Side-chain replacements in a nanobody against a BrnT family toxin

The target was a bacterial BrnT family toxin: MYNKLRIVFDPEKDKQNQIKHQGVSLIEAVDFDWCEAVYIKDKRRDYGEHRVIAFGILNNRLFVVVFVDRENERRVISLRKANFREVKRYAQT

The starting nanobody, numbered sequentially rather than by an antibody scheme, was: QVQLQESGGGLVQPGGSLRLSCAASGSSFRFSGMGWYRQPPGKQREWVATIYSQGYINYADSVKGRFAISRDNAKNTVYLQMNDLKPEDTAVYYCNARRGLRQSWGQGTQVTVSS

A model of the two together, with the target as the first chain:
Amino acid sequence: MYNKLRIVFDPEKDKQNQIKHQGVSLIEAVDFDWCEAVYIKDKRRDYGEHRVIAFGILNNRLFVVVFVDRENERRVISLRKANFREVKRYAQT
Amino acid sequence: QVQLQESGGGLVQPGGSLRLSCAASGSSFRFSGMGWYRQPPGKQREWVATIYSQGYINYADSVKGRFAISRDNAKNTVYLQMNDLKPEDTAVYYCNARRGLRQSWGQGTQVTVSS
């Protein structure tokens, strides 16, 4: 059995993301390089759900995506440009 | 694409243990995130555990501390060690492989926990 995950997001989260992150919309996650991304646990908060952080390329820049997977959906919670420290660490890998 | 085959299911008493295996065939196993889902009788399929290609592991709250997922890239196999099994763990267990937004499913293996 074989299928493709759908990118989904809450419109209110998208609005907040654009305000917080220089107009970056969560819909842009459809073009994020999920295949080559590096995935780690989101340890920053106790969210009650199993959020994952992905570091990967979008529009020739390193981005950071926070998401939760379900059976057939990838729910994107935030999307932002990586900071300088994250870019340096990613380049060493 | 990845072809997946589960094994190791069976009948076990409450408190018992089982180890599930999922053999993958195909060229992309070591780059895939591997996971286990289960479908209890009459319910929707639910997530159990994931191990990402970089080694990060995540568990559903209902199995945390009782189940352990692992992978062996040399054998293209992912495992689910299930300990302290409970009747609510009864389900068909499915192996899942994800790379990017693409995913593949195994055929499932039945686990029944009953006294």

All structures here were predicted, and every verdict on binding came from assessing those modelled interfaces, not from measurement.

The first candidate, Q54N + Q103N, was predicted to strengthen binding greatly. In CDR2, Q54 had rested against target V38, whereas the shorter N54 lay against target Y39 and hydrogen-bonded to its backbone. In CDR3, N103 kept the hydrogen bonds to target N3 and N72, gave up the one to the E71 backbone and added contact with L5. The shorter amides may have seated the binder better, since framework Y37 also gained a hydrogen bond to the target R70 backbone and R45 a salt bridge to target E71. Both replacements entered the running best.

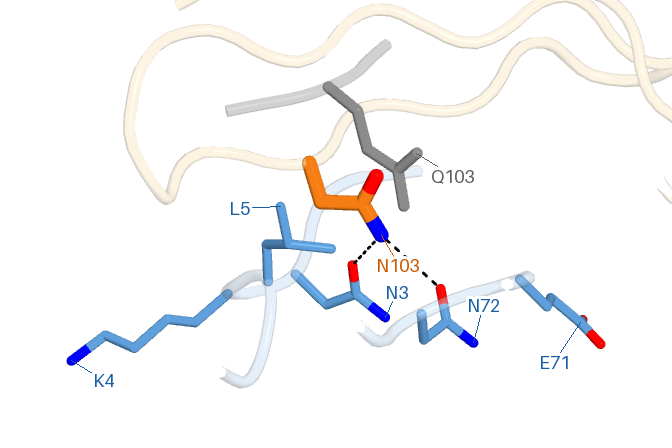
Q103N beside target N3, L5, E71 and N72, with the old side chain in gray, the new one in orange and target residues in blue. Only one of the repeated predictions is pictured each time, with dashes for its possible hydrogen bonds; the discussion ignores those that don't recur across predictions.

G100L + L101Y was strongly disfavored by the calculation. In CDR3, G100 had grazed target W34 and C35, while L101 lay against target K4 and I7 and paired its backbone with that of L5. The larger side chains may have crowded this loop, but no reliable complex emerged to show it.

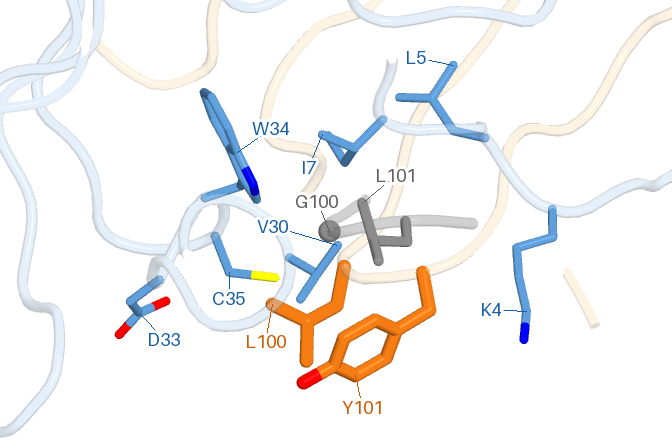
G100L + L101Y overlaid on the earlier pose, near target K4, L5, I7 and W34.

Y52R + S104F underperformed badly in silico. Binder Y52, in CDR2, had nestled among target Y39, V52 and F67, whereas S104 in CDR3 only brushed the target's N terminus. The candidate could not be placed with confidence, although a charged arginine seemed a poor match for that largely nonpolar patch.

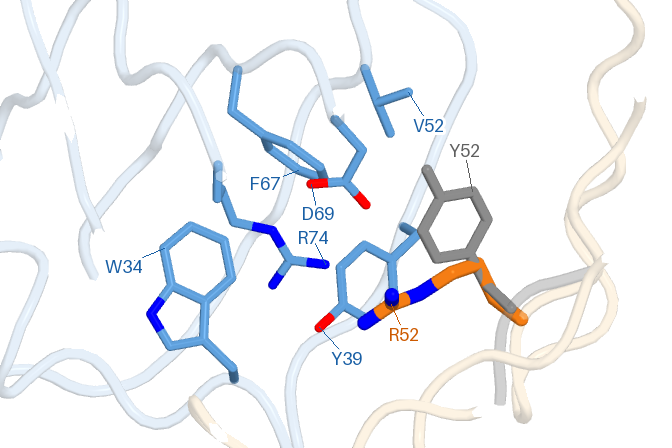
Y52R overlaid on the earlier pose, near target Y39, V52 and F67.

N58V + R98K was strongly favored by the calculation. In CDR2, valine turned a glancing approach to target H50 into close packing. In CDR3, lysine preserved the contact with target L5 and the hydrogen bonds to the R70 and E71 backbone, but lay against D69 without arginine's salt bridge. Binder F31 gained contact with target C35, N103 traded a hydrogen bond to target N3 for one to the E71 backbone, and R45 lost its salt bridge. Fit apparently mattered more than charge pairing, although neither replacement could be credited alone. This candidate became the running best.

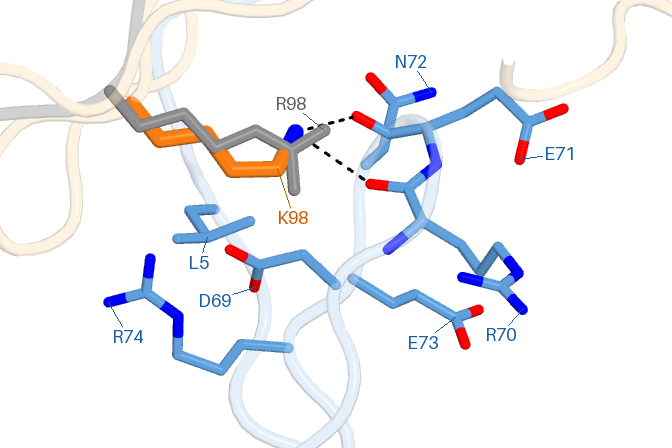
R98K among target L5, D69, R70 and E71.

F31L + Y56K was predicted to weaken binding sharply. F31 in CDR1 had covered target C35 and E36, and Y56 in CDR2 had spanned target Y39, I40, K41 and V52. No dependable pose was found, but losing both rings and placing a positive charge near target K41 were plausible costs.

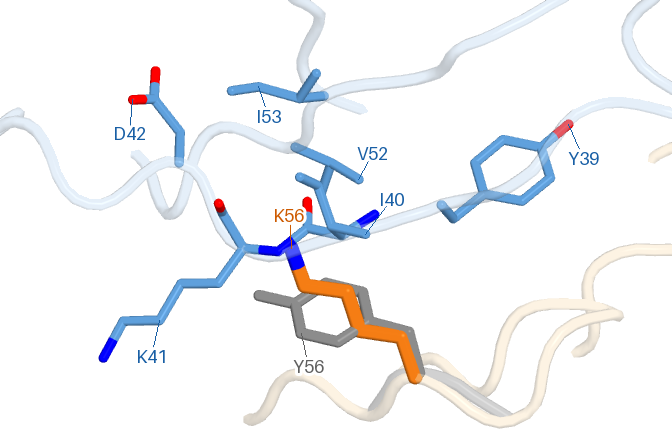
Y56K overlaid on the earlier pose, near target Y39, I40, K41 and V52.

The calculation heavily disfavored S53Y + Y56R. The small S53 of CDR2 had skimmed target C35, A37 and Y39, where tyrosine may not have fitted, and arginine at 56 again risked repelling target K41. Without a trustworthy model of the complex, both explanations remained conjecture.

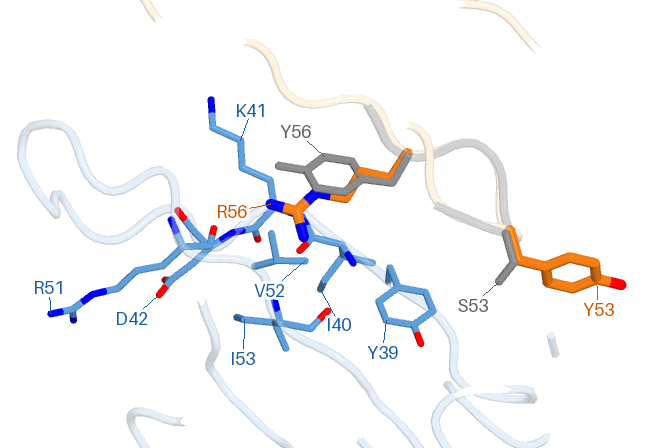
S53Y + Y56R overlaid on the earlier pose, near target Y39, I40 and K41.

F31R + Y56L left predicted binding about the same. R31 retained contact with target C35 and formed a salt bridge with E36. L56 still met target Y39, I40 and K41 but no longer reached V52, and binder V58 lost its packing against target H50. Either both replacements were tolerated or a gain offset a loss, and neither was carried forward.

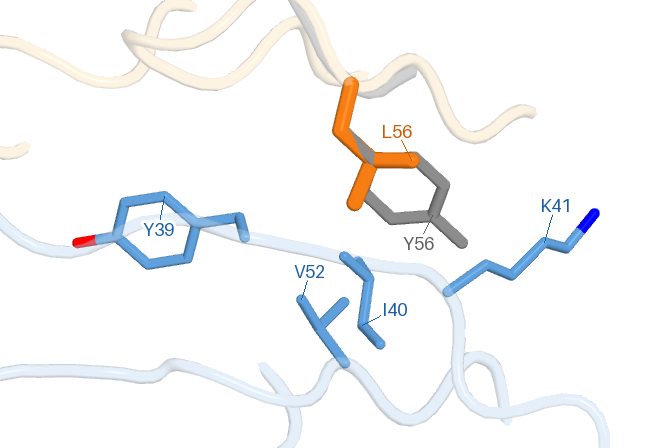
Y56L beside target Y39, I40, K41 and V52.

K98R + N103M underperformed the running best in silico. Arginine restored the salt bridge to target D69 and added a hydrogen bond to the E73 backbone. Methionine lay along target K4, L5 and N72 and made a backbone hydrogen bond with N3, but lost the asparagine's bonds to target E71 and N72. That loss may have mattered, or lysine may simply have suited position 98 better.

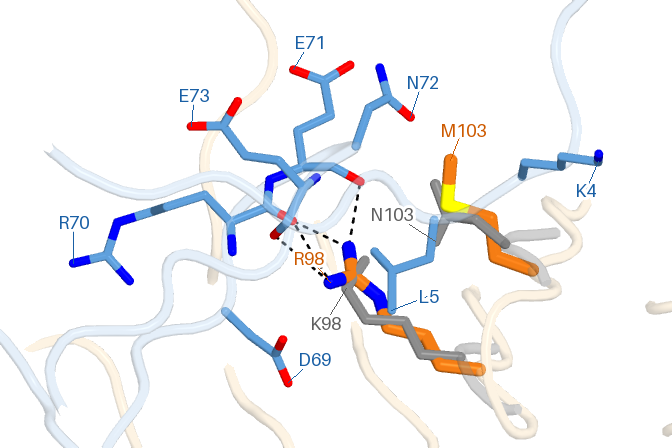
K98R + N103M among target L5, D69, E71 and N72.

For Y56H + V58P, the prediction was much weaker binding. H56 lost contact with target Y39, while P58 still met target H50. Farther away, binder Y37 lost its hold on target R70, and F31 parted from target C35. The smaller ring or proline's constrained backbone may have shifted the way the nanobody sat.

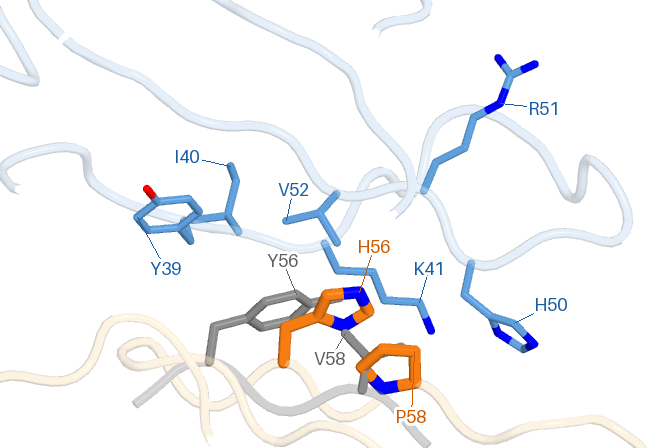
Y56H + V58P beside target Y39, K41, H50 and V52.

Y52N + S104N was strongly disfavored by the calculation. In the running best, Y52 both packed among target Y39, V52 and F67 and hydrogen-bonded to D69, while S104 hardly met target Y2. Asparagine was probably too short and polar to take over the tyrosine's roles, though the new pose was too uncertain to confirm this.

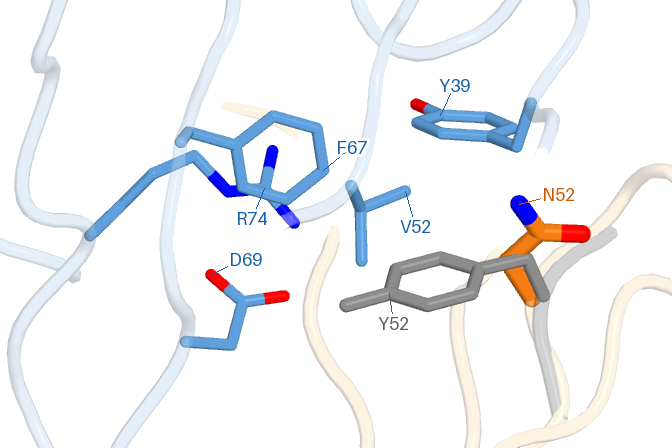
Y52N overlaid on the earlier pose, near target Y39, F67 and D69.

S53L + Y56L underperformed by a wide margin in silico. L53 found no stable partner, L56 again fell short of target V52, and neighboring binder Y52 lost its contacts with target F67 and D69. Since Y56L had done no net harm alongside F31R, either leucine at 53 disturbed the loop or R31 had been masking a cost at 56.

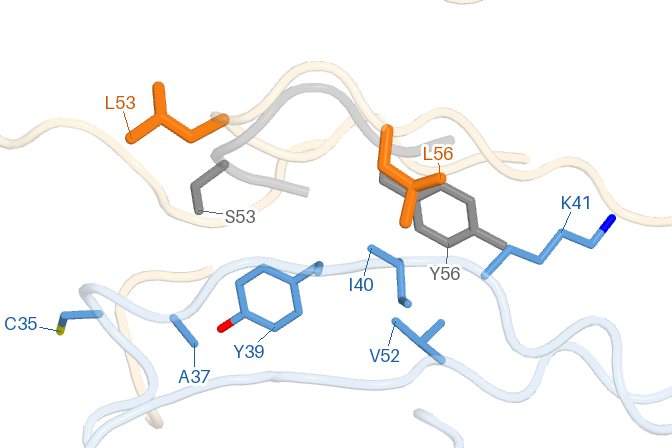
S53L + Y56L near target C35, A37, Y39 and K41.

N54R + N96L was predicted to weaken binding greatly. N54 had hydrogen-bonded to the target Y39 backbone, whereas N96 in CDR3 had only grazed target E71. A long arginine may have been unable to reproduce the close amide contact, but the model offered no reliable arrangement to inspect.

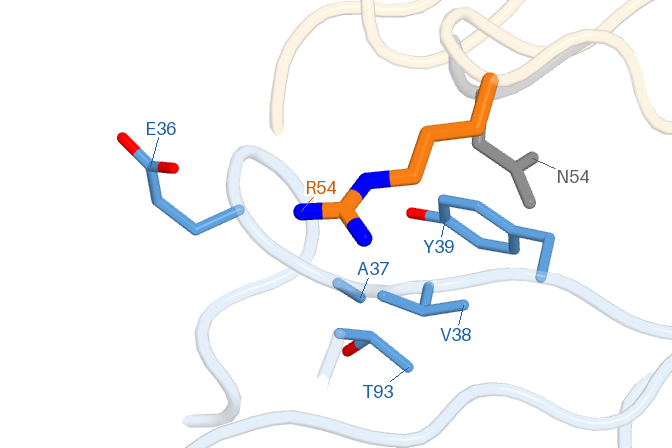
N54R overlaid on the earlier pose, near target E36, V38 and Y39.

The calculation strongly disfavored K98R + G100H. R98 regained its salt bridge to target D69, as did R45 to target E71, while H100 only brushed the surface around target L5, F32 and W34. These contacts did not explain the decline. The loop may have needed glycine's backbone freedom.

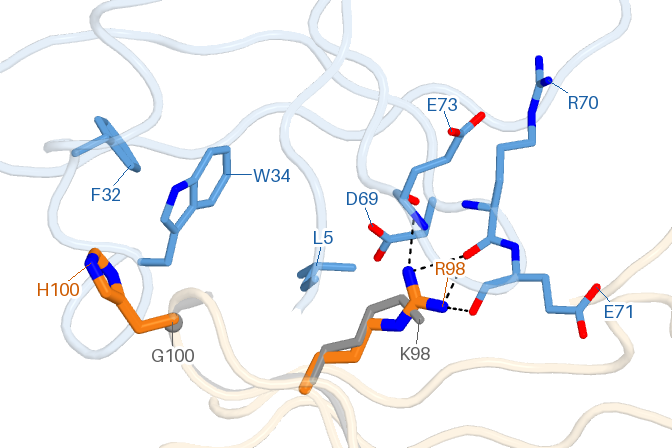
K98R + G100H among target L5, F32, W34 and D69.

Y56R + Y59N underperformed severely in silico and yielded no credible pose. Y59 in CDR2 had made only slight contact with target H50. Exchanging the broad packing of Y56 for a positive charge near target K41 seemed the likelier cause, although an effect of Y59N could not be excluded.

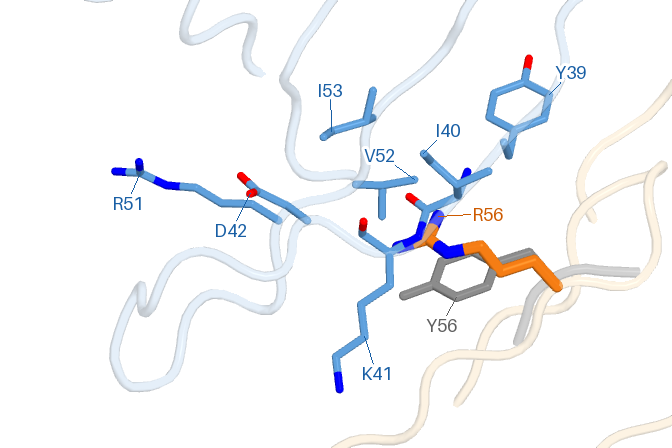
Y56R overlaid on the earlier pose, near target Y39, K41 and V52.

With S28I + F31L, predicted binding weakened substantially. Position 28 in CDR1 had no lasting target contact before or after, and L31 lost the ring's contacts with target C35 and E36. Binder R30 took over that patch and paired with target D33, but Y52 lost its hydrogen bond to target D69 and K98 its bonds to the target backbone. The change in CDR1 thus appeared to unsettle distant parts of the interface.

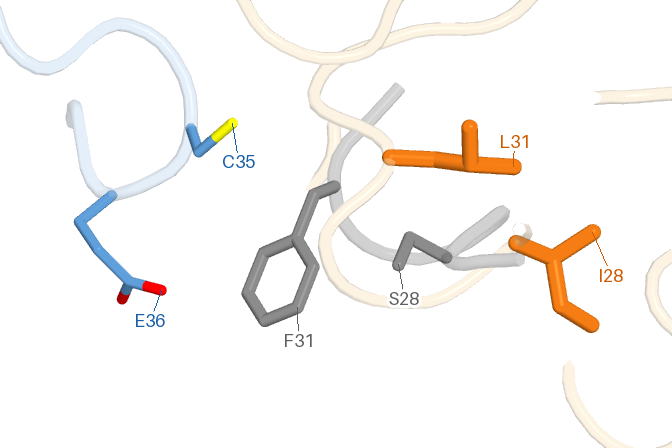
S28I + F31L with target C35 and E36.

N54R + L101M was heavily disfavored by the calculation. L101 had touched target I7 and shared a backbone hydrogen bond with L5, both of which methionine could in principle preserve. Suspicion therefore fell on N54R, as both candidates carrying it lacked a convincing pose, though it was never tested alone.

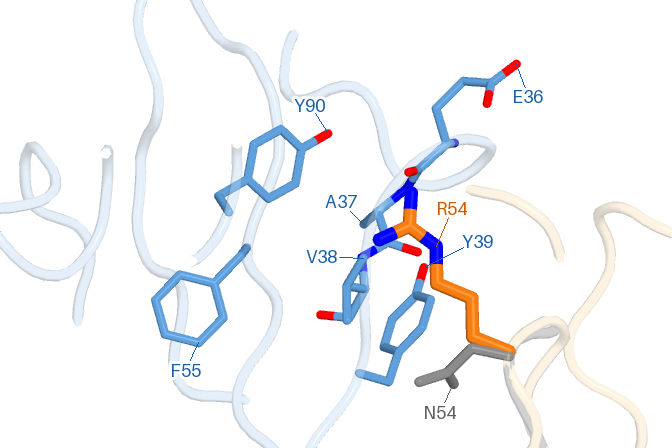
N54R overlaid on the earlier pose, near target A37, V38 and Y39.

Y52V + N54V greatly underperformed in silico. Valine side chains could supply neither the hydrogen bond from Y52 to target D69 nor that from N54 to the target Y39 backbone. The binder's placement was unresolved, but nonpolar character alone seemed insufficient for this pair of positions.

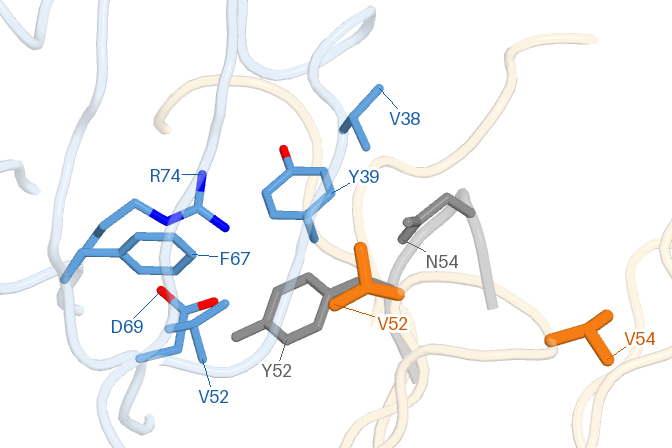
Y52V + N54V overlaid on the earlier pose, near target Y39, F67 and D69.

The best design overall carried Q54N + N58V + R98K + Q103N. It had a confidently modelled interface and was predicted to bind much more strongly than the starting nanobody.

Its sequence was: QVQLQESGGGLVQPGGSLRLSCAASGSSFRFSGMGWYRQPPGKQREWVATIYSNGYIVYADSVKGRFAISRDNAKNTVYLQMNDLKPEDTAVYYCNAKRGLRNSWGQGTQVTVSS

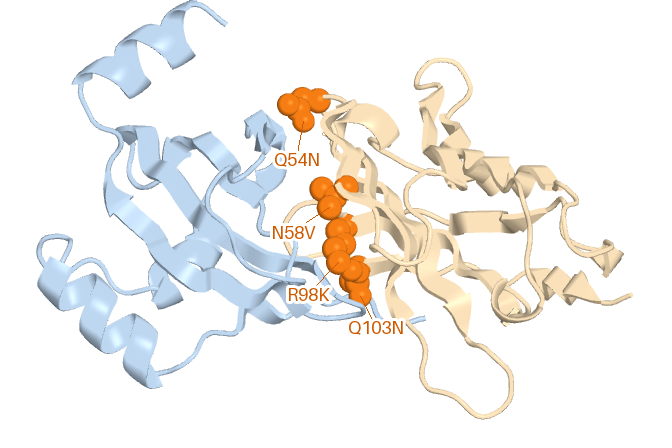
The whole final complex, with the target in pale blue, the binder in pale orange and the side chains that differ from the start as orange spheres.

Taken together, the predictions favored a CDR2 fitted closely to the target's strands. This meant tyrosine at 52 to pack among target Y39, V52 and F67 and hydrogen-bond to D69, a short amide at 54 for the target Y39 backbone, and a compact nonpolar residue at 58 against target H50. Tyrosine suited position 56, and phenylalanine at 31 in CDR1 covered target C35 and E36, although L56 together with R31 did about as well.

In CDR3, the calculations favored lysine at 98 and asparagine at 103, hydrogen-bonding to the target stretch from R70 to N72 with support from framework Y37, R45 and W105. They also favored keeping G100 and L101, the latter beside target L5 and I7. Because replacements came in pairs, these individual preferences remained inferences. The predictions argued against bulk at binder positions 53 and 100, positive charge at 52, 54 and 56, leucine at 31 and proline at 58, and they gave no reason to pursue extra salt bridges at the expense of close packing and hydrogen bonds.